Substitutions in a minibinder against a Rhodococcus DUF5361 protein

The target is a DUF5361 domain-containing protein from Rhodococcus.

Target sequence: MTALLALMDEHREAIESDLLDRGLRLSRLGTPDLLWSELKAVVKRALGDPYSALLRAVDPDSAGWGKRELLLAELIDTARWLKWAKTPDGQRNLRHPKPIPRPGVEKPEVLGTDAVPIDEMDSWLGWSA

Starting binder sequence: RRRRRISRDDIARAMRDAGESPSAELISIFLHWSGDPARNNNFSPEEAARSYEEFLDFLEFDD

This is the structural model for those sequences.
Amino acid sequence: MTALLALMDEHREAIESDLLDRGLRLSRLGTPDLLWSELKAVVKRALGDPYSALLRAVDPDSAGWGKRELLLAELIDTARWLKWAKTPDGQRNLRHPKPIPRPGVEKPEVLGTDAVPIDEMDSWLGWSA
Amino acid sequence: RRRRRISRDDIARAMRDAGESPSAELISIFLHWSGDPARNNNFSPEEAARSYEEFLDFLEFDD
């Protein structure tokens, strides 16, 4: 059985939801109201869409993680690191803040003694500008 | 308008006439998913063959 048929069997309701968002009915598949080629196009797009019902069903860890959410996670990581840099632990380069987990990104190794040059922190903060 | 019932064998013959090598399993899946359940008597063999070719293209989705 192909991957597309498996998706239809396992995630029918999610595919129906994404089709309904476009005014399409899965029950009309094979008629002029919904061609097989149109179903293929909707499914292919839904698998790459962080806000689709299909992606939520297939890969719930990736669901809701569009470009905006990824940028917010980076901003929060940066803000946490800047705050830590001003603490006694940060001045001693100890107990680095952990990044927000996000899909497909391996967590950086967080060892409490990683060397981080002070000038990198100053450059990042923009104080040398 | 003729009232014709399209059988699995009718679809298989139309597919072979179009140069396809249909399996009974694939035809069964095609008929299960195709259209309103009440419409199974409304396809001409030529329309069914074209719809089945689109179904085969659908099955070749790899990404």

All structures, and all judgments of whether a change strengthens, weakens or preserves binding, are computed rather than measured.

In the variant with D36->G, R39->K, S51->T and L59->I, predicted binding is about as strong as in the starting design. In binder helix 2, G36 gives up a salt bridge to target R28 and a backbone hydrogen bond to target S27, while K39 loses only marginal contacts. In helix 3, T51 settles against target G30, and I59 keeps target L5 but releases T2. The lost polar contacts may be dispensable, or offset by other changes. The starting design remains the incumbent, the best design so far.

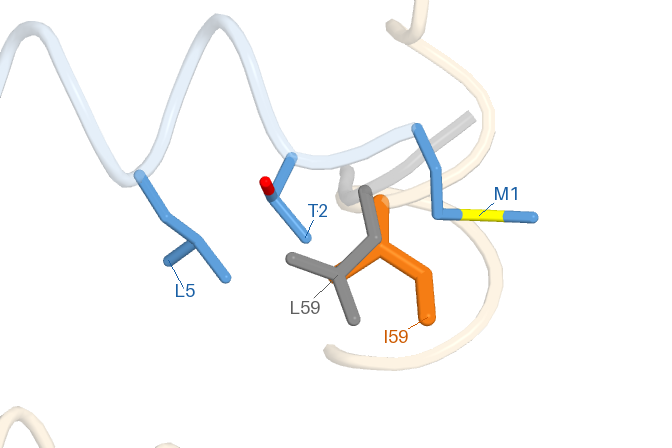
L59->I beside target M1, T2 and L5, with the old side chain in gray, the new one in orange and target residues in blue. Only one of the repeated predictions is pictured each time, with dashes for its possible hydrogen bonds; the text follows the consensus of the predictions, so the two can differ.

Predicted affinity following S34->A and D57->P turns out lower. Binder S34, in helix 2, lightly contacts target L29 and W36, and the backbone of binder D57, in helix 3, hydrogen-bonds to target K40. The variant cannot be placed reliably on the target, so its contacts are unknown. Proline may distort helix 3, although removal of the serine hydroxyl could also contribute.

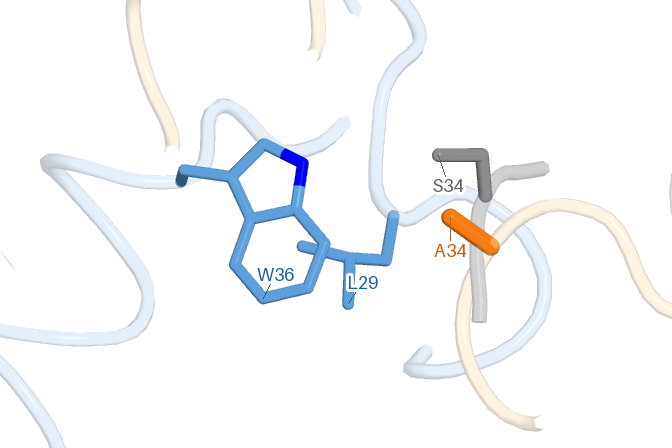
S34->A with target L29 and W36.

If the binder is given L59->N and F61->S, it will likely bind the target about as well as before. In the incumbent, L59 rests against target T2 and L5, and F61, in the loop after helix 3, lies against target L4, K40, K44 and L47. The variant's binding mode is uncertain, but tolerance of two smaller polar residues suggests that neither large hydrophobic side chain is essential. The incumbent is retained.

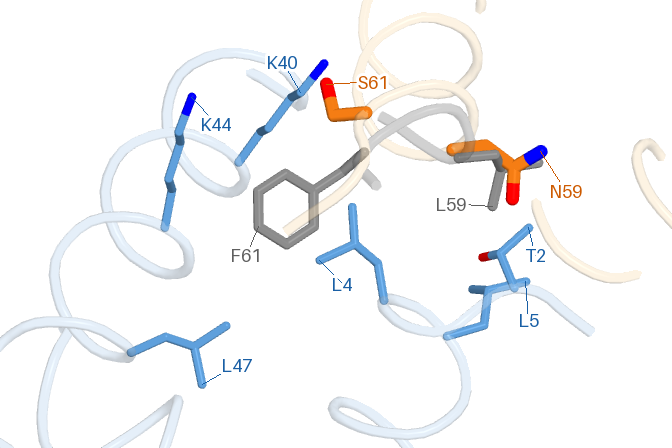
F61->S and L59->N, superimposed on the incumbent's pose, with target T2, L4, L5, K40, K44 and L47.

The expected outcome of I29->L and D63->N is a loss of binding. Binder I29, in helix 2, contacts target L5, whereas the binder's terminal D63 only grazes target K44. No dependable model shows the new contacts. Leucine has the same volume as isoleucine but branches differently and may fit target L5 less well, though its effect cannot be separated from the loss of charge at position 63.

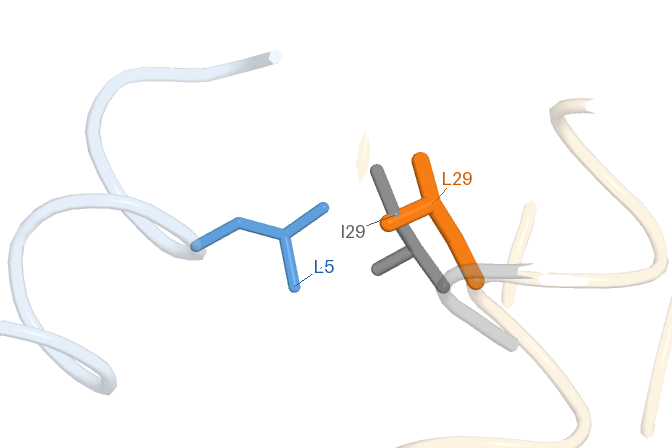
I29->L next to target L5.

In the variant with R39->L, E54->Q, F58->Y and F61->E, modelled binding is weaker than in the incumbent. Binder F58, in helix 3, sits among target L4, M8, W36, L39 and K40, with binder E54 against target W36, F61 on the adjoining surface and R39 at the periphery. The new arrangement is unresolved. A tyrosine hydroxyl may be poorly suited to the largely nonpolar site around F58, but any of the four substitutions could be responsible.

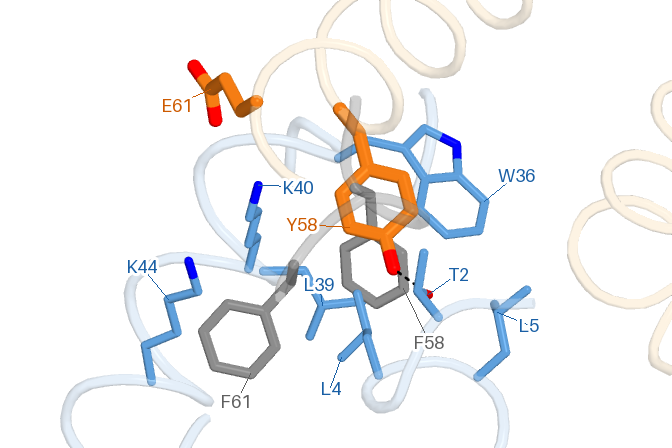
F58->Y and F61->E with target T2, L4, L5, W36, L39, K40 and K44.

Computed affinity following P37->A, F43->L, L59->V and F61->P is much higher. In binder helix 2, A37 meets target R28, where proline made no steady contact, and loop residue L43 stays at the fringe near target G30. Binder V59 keeps target L5 and adds a backbone hydrogen bond to target T2, while P61 surrenders the phenylalanine's contacts. Elsewhere, binder S34 and N41 engage target W36 and T31, respectively, binder D57 forms a salt bridge with target K40, and binder E54 draws back from target W36. These distributed changes suggest that the binder reseats itself, with no single substitution identifiable as the cause. This variant becomes the incumbent.

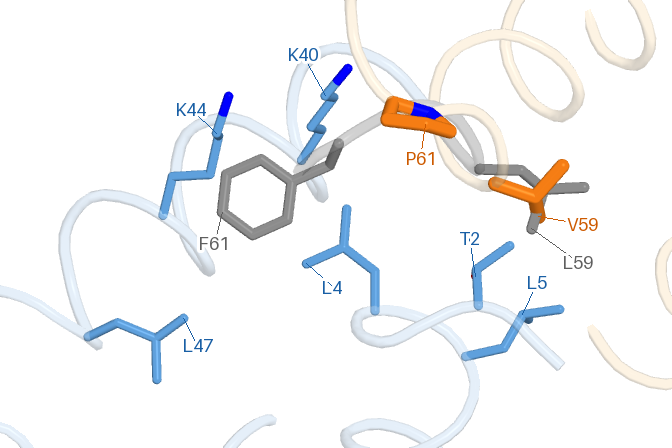
L59->V and F61->P with target T2, L4, L5, K40, K44 and L47.

Given V59->Y and D62->W, the binder is predicted to bind far worse. The substitutions replace the compact valine beside target T2 and L5 and remove a salt bridge between binder loop residue D62 and target K40. The variant has no well-defined placement, but crowding at position 59 and loss of the charge pair are both plausible costs.

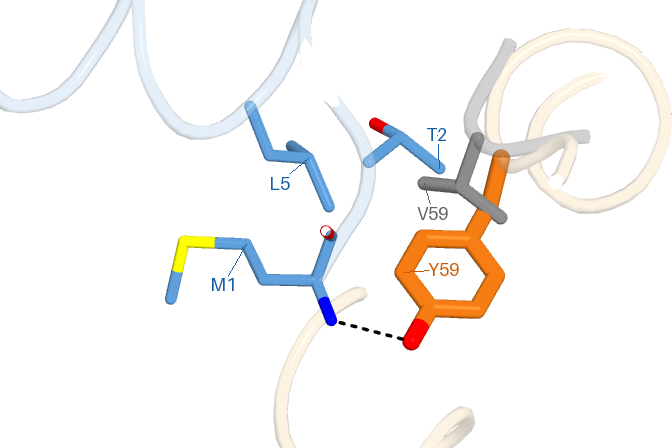
V59->Y beside target M1, T2 and L5.

The predicted outcome of I29->V, F30->I, S34->Q and L43->V is a large loss of binding. Along helix 2 of the incumbent, I29 meets target L5, F30 meets target W36, and S34 fits against target L29 and W36; binder L43 is peripheral. The new contacts cannot be assigned. Shrinking the hydrophobic residues while enlarging the serine probably spoils the fit of this helix face.

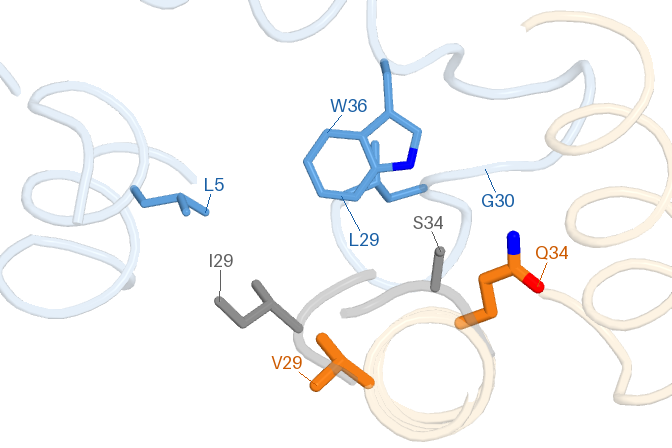
S34->Q and I29->V, overlaid on the incumbent's pose, with target L5, L29, G30 and W36.

In the F30->E and V59->M variant, association with the target is predicted to be much weaker than in the incumbent. Glutamate puts a charge where binder F30 lay against target W36, and methionine lengthens the side chain facing target L5. Either could be disruptive, and without a trustworthy model of the complex both explanations remain inferences.

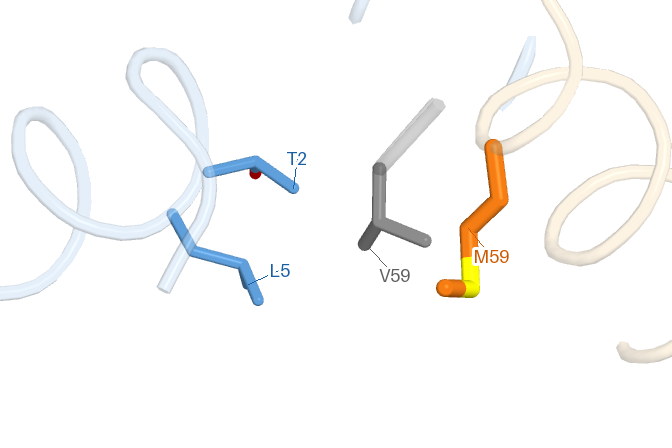
V59->M, superimposed on the incumbent's pose, with target T2 and L5.

Modelled affinity following A37->K and F55->W turns out far lower. Binder A37 lies against target R28, and binder F55, in helix 3, against target W36. How the variant would sit is unclear. Lysine may be too long or be repelled by the arginine, and tryptophan may overfill the space that phenylalanine occupies.

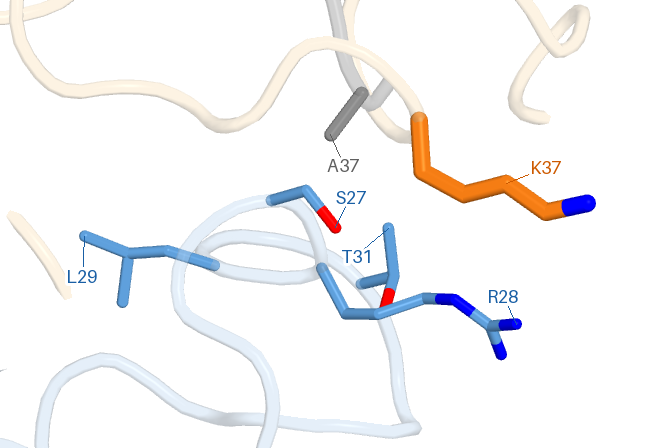
A37->K with target S27, R28, L29 and T31.

If the binder is given N41->A and D63->N, it is expected to bind the target better. In helix 2, A41 loses the asparagine's hydrogen bond to target R28 but stays against target T31, and binder position 63 has no steady contact before or after. Binder S51 gains a hydrogen bond to the backbone of target G30. That bond, or alanine's preference for helices, may explain the improvement. D63->N has now appeared in both a loss and a gain, so its own effect is unclear. Both substitutions enter the incumbent.

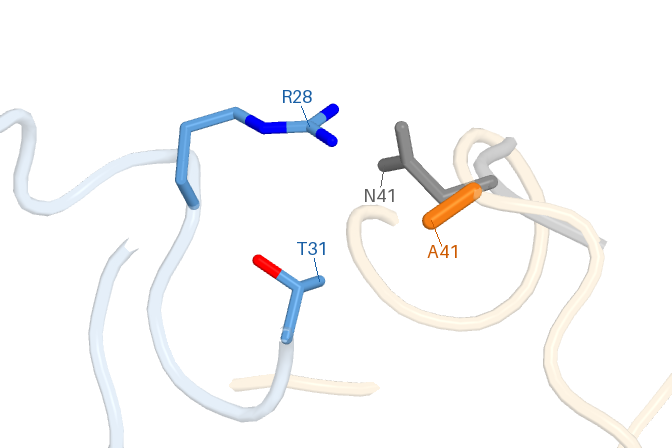
N41->A with target R28 and T31.

The computed outcome of W33->Y and E54->D is a large loss of binding. Binder W33, in helix 2, spans target M8, D9, R12 and W36; tyrosine loses R12, reaches L5 and hydrogen-bonds to D9. Binder D54 hydrogen-bonds to the backbone of target W36 and S37, which glutamate only brushed. Binder residues 35 to 37 gain backbone hydrogen bonds with target S27 and L29, but binder S34, A41 and D57 lose interactions with target W36, T31 and K40, respectively. The added hydrogen bonds apparently cannot make up for the broad indole surface and the fit that accompanies it.

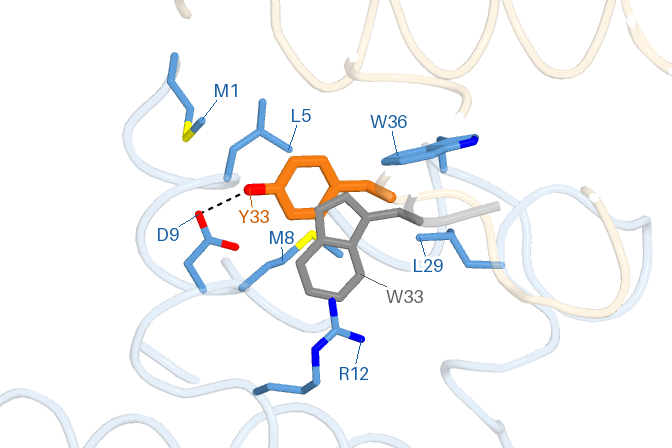
W33->Y among target M1, L5, M8, D9, R12, L29 and W36.

In the E25->Q and F30->L variant, predicted binding is much weaker than in the incumbent. Binder E25, in helix 2, has no persistent contact with the target, so suspicion falls on the loss of the F30 ring beside target W36, although the new geometry is undetermined. Isoleucine, glutamate and leucine at position 30 all accompany large losses, suggesting that hydrophobicity alone is insufficient there.

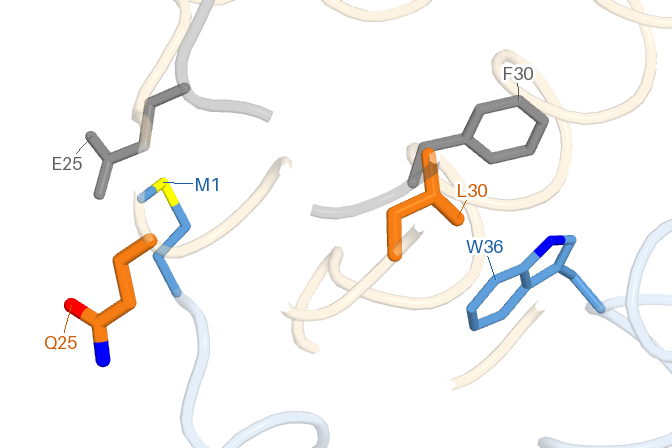
F30->L and E25->Q with target M1 and W36.

Affinity following W33->D and A38->H is predicted to be far lower. Binder D33 retains only target W36 from the tryptophan's contacts, and binder S34 loses its hold on that same residue. In helix 2, H38 contacts target G30 and hydrogen-bonds to its backbone, whereas alanine merely skimmed target T31. Again, a new hydrogen bond seems a poor exchange for the large aromatic side chain at position 33.

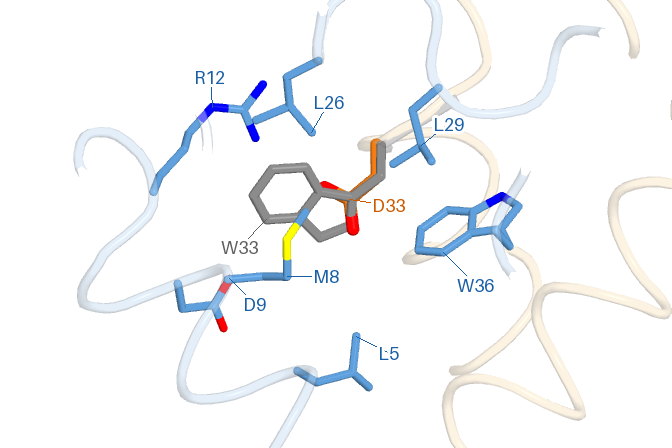
W33->D among target L5, M8, D9, R12, L26, L29 and W36.

If the binder receives A37->M, E54->D, F58->Y and V59->Y, it will likely bind far worse. In the incumbent, A37 adjoins target R28, V59 adjoins target L5, F58 fills the site lined by target L4, L5, M8, W36, L39 and K40, and E54 is marginal. No reliable complex emerges for the variant. Added bulk at the three contacting positions is a plausible cause, consistent with the earlier losses involving tyrosine at 58 or 59.

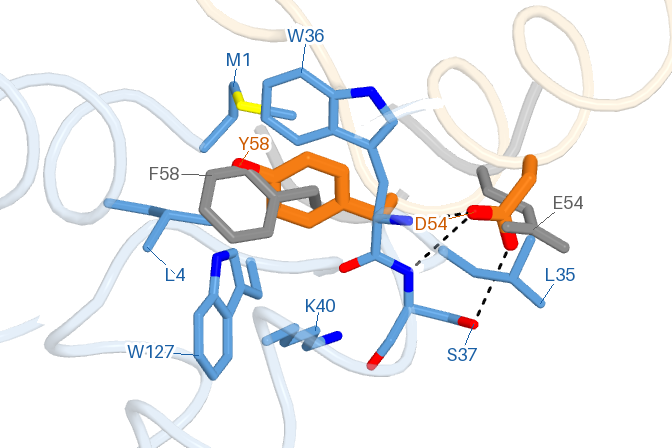
F58->Y and E54->D with target residues including L4, L35, W36, S37 and K40.

The modelled outcome of E54->D and E60->D is a gain in binding. Each substitution shortens an acidic side chain while preserving its charge. Binder position 54 remains in slight contact with target L35, W36 and S37, as does loop position 60 with target T2. Binder D57 loses its backbone hydrogen bond to target K40, and binder D62 loses a salt bridge to target K44, so the contacts do not explain the gain. The result does suggest that E54->D was not the main liability in earlier variants. Both substitutions are carried forward.

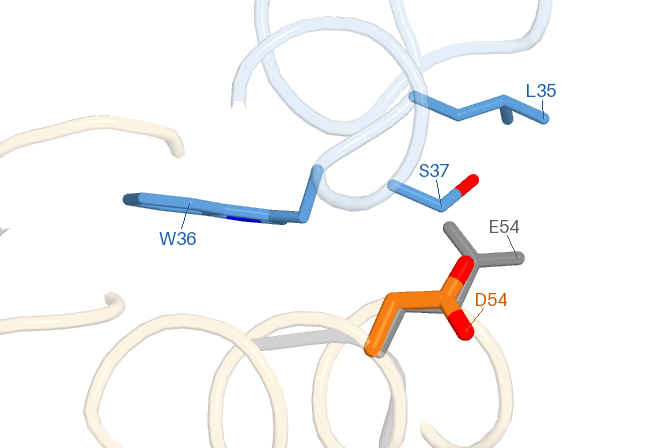
E54->D beside target L35, W36 and S37.

In the E53->R and V59->A variant, computed binding is stronger than in the incumbent. Binder position 53, in helix 3, makes no steady contact with either charge. Binder A59 still meets target L5 and forms a backbone hydrogen bond to target T2, which V59 no longer makes in the incumbent. Binder F55 now reaches target L5, and binder S34 hydrogen-bonds to target W36 and the backbone of target L29. The smaller alanine may let the helices sit closer to the target, though the charge reversal could also contribute. Both substitutions are kept.

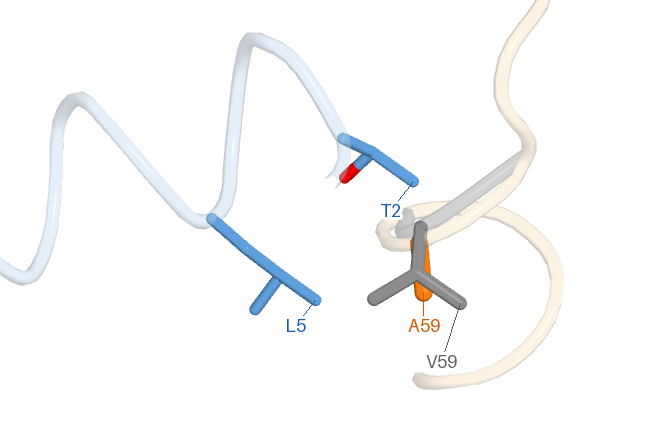
V59->A beside target T2 and L5.

This variant is the best design overall and is predicted to bind far better than the starting design. Relative to the start, it carries P37->A, N41->A, F43->L, E53->R, E54->D, L59->A, E60->D, F61->P and D63->N.

Final binder sequence: RRRRRISRDDIARAMRDAGESPSAELISIFLHWSGDAARNANLSPEEAARSYRDFLDFADPDN

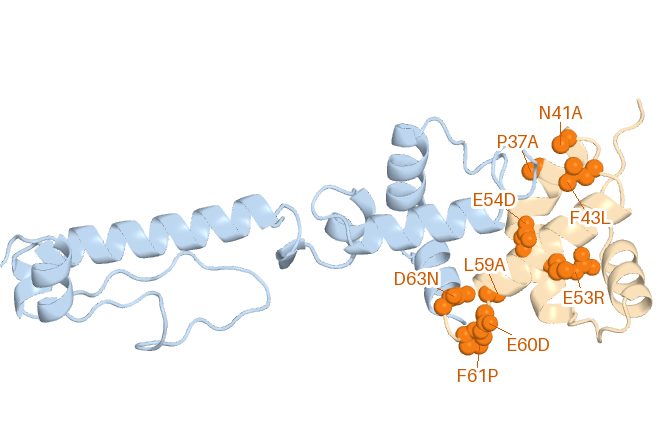
The final complex, with the target in pale blue, the binder in pale orange and side chains that differ from the start as orange spheres.

The predictions favor a binder that covers target L4, L5, M8, W36 and L39 with a largely aromatic core. Binder F30, W33, F55 and F58 all contact target W36, while I29, F55 and F58 meet target L5. Every variant altering one of these five residues fares worse, even with conservative replacements, although none is changed in isolation. The preferred pattern is tryptophan at 33, phenylalanine at 30, 55 and 58, and isoleucine at 29.

Around this core, the predictions favor small side chains: alanine at binder positions 37, 41 and 59, facing target R28, T31 and L5, and serine at 34 and 51, hydrogen-bonding to the backbone of target L29 and G30. Toward the binder's C terminus, D57 pairs with target K40, N63 hydrogen-bonds to target K40 and K44 in the final model, and position 61 needs no aromatic ring. The changes to avoid, on this evidence, are long or bulky residues at 34, 37 and 59, proline at 57 within helix 3, and any trade of core aromatic surface for charge or additional hydrogen bonds.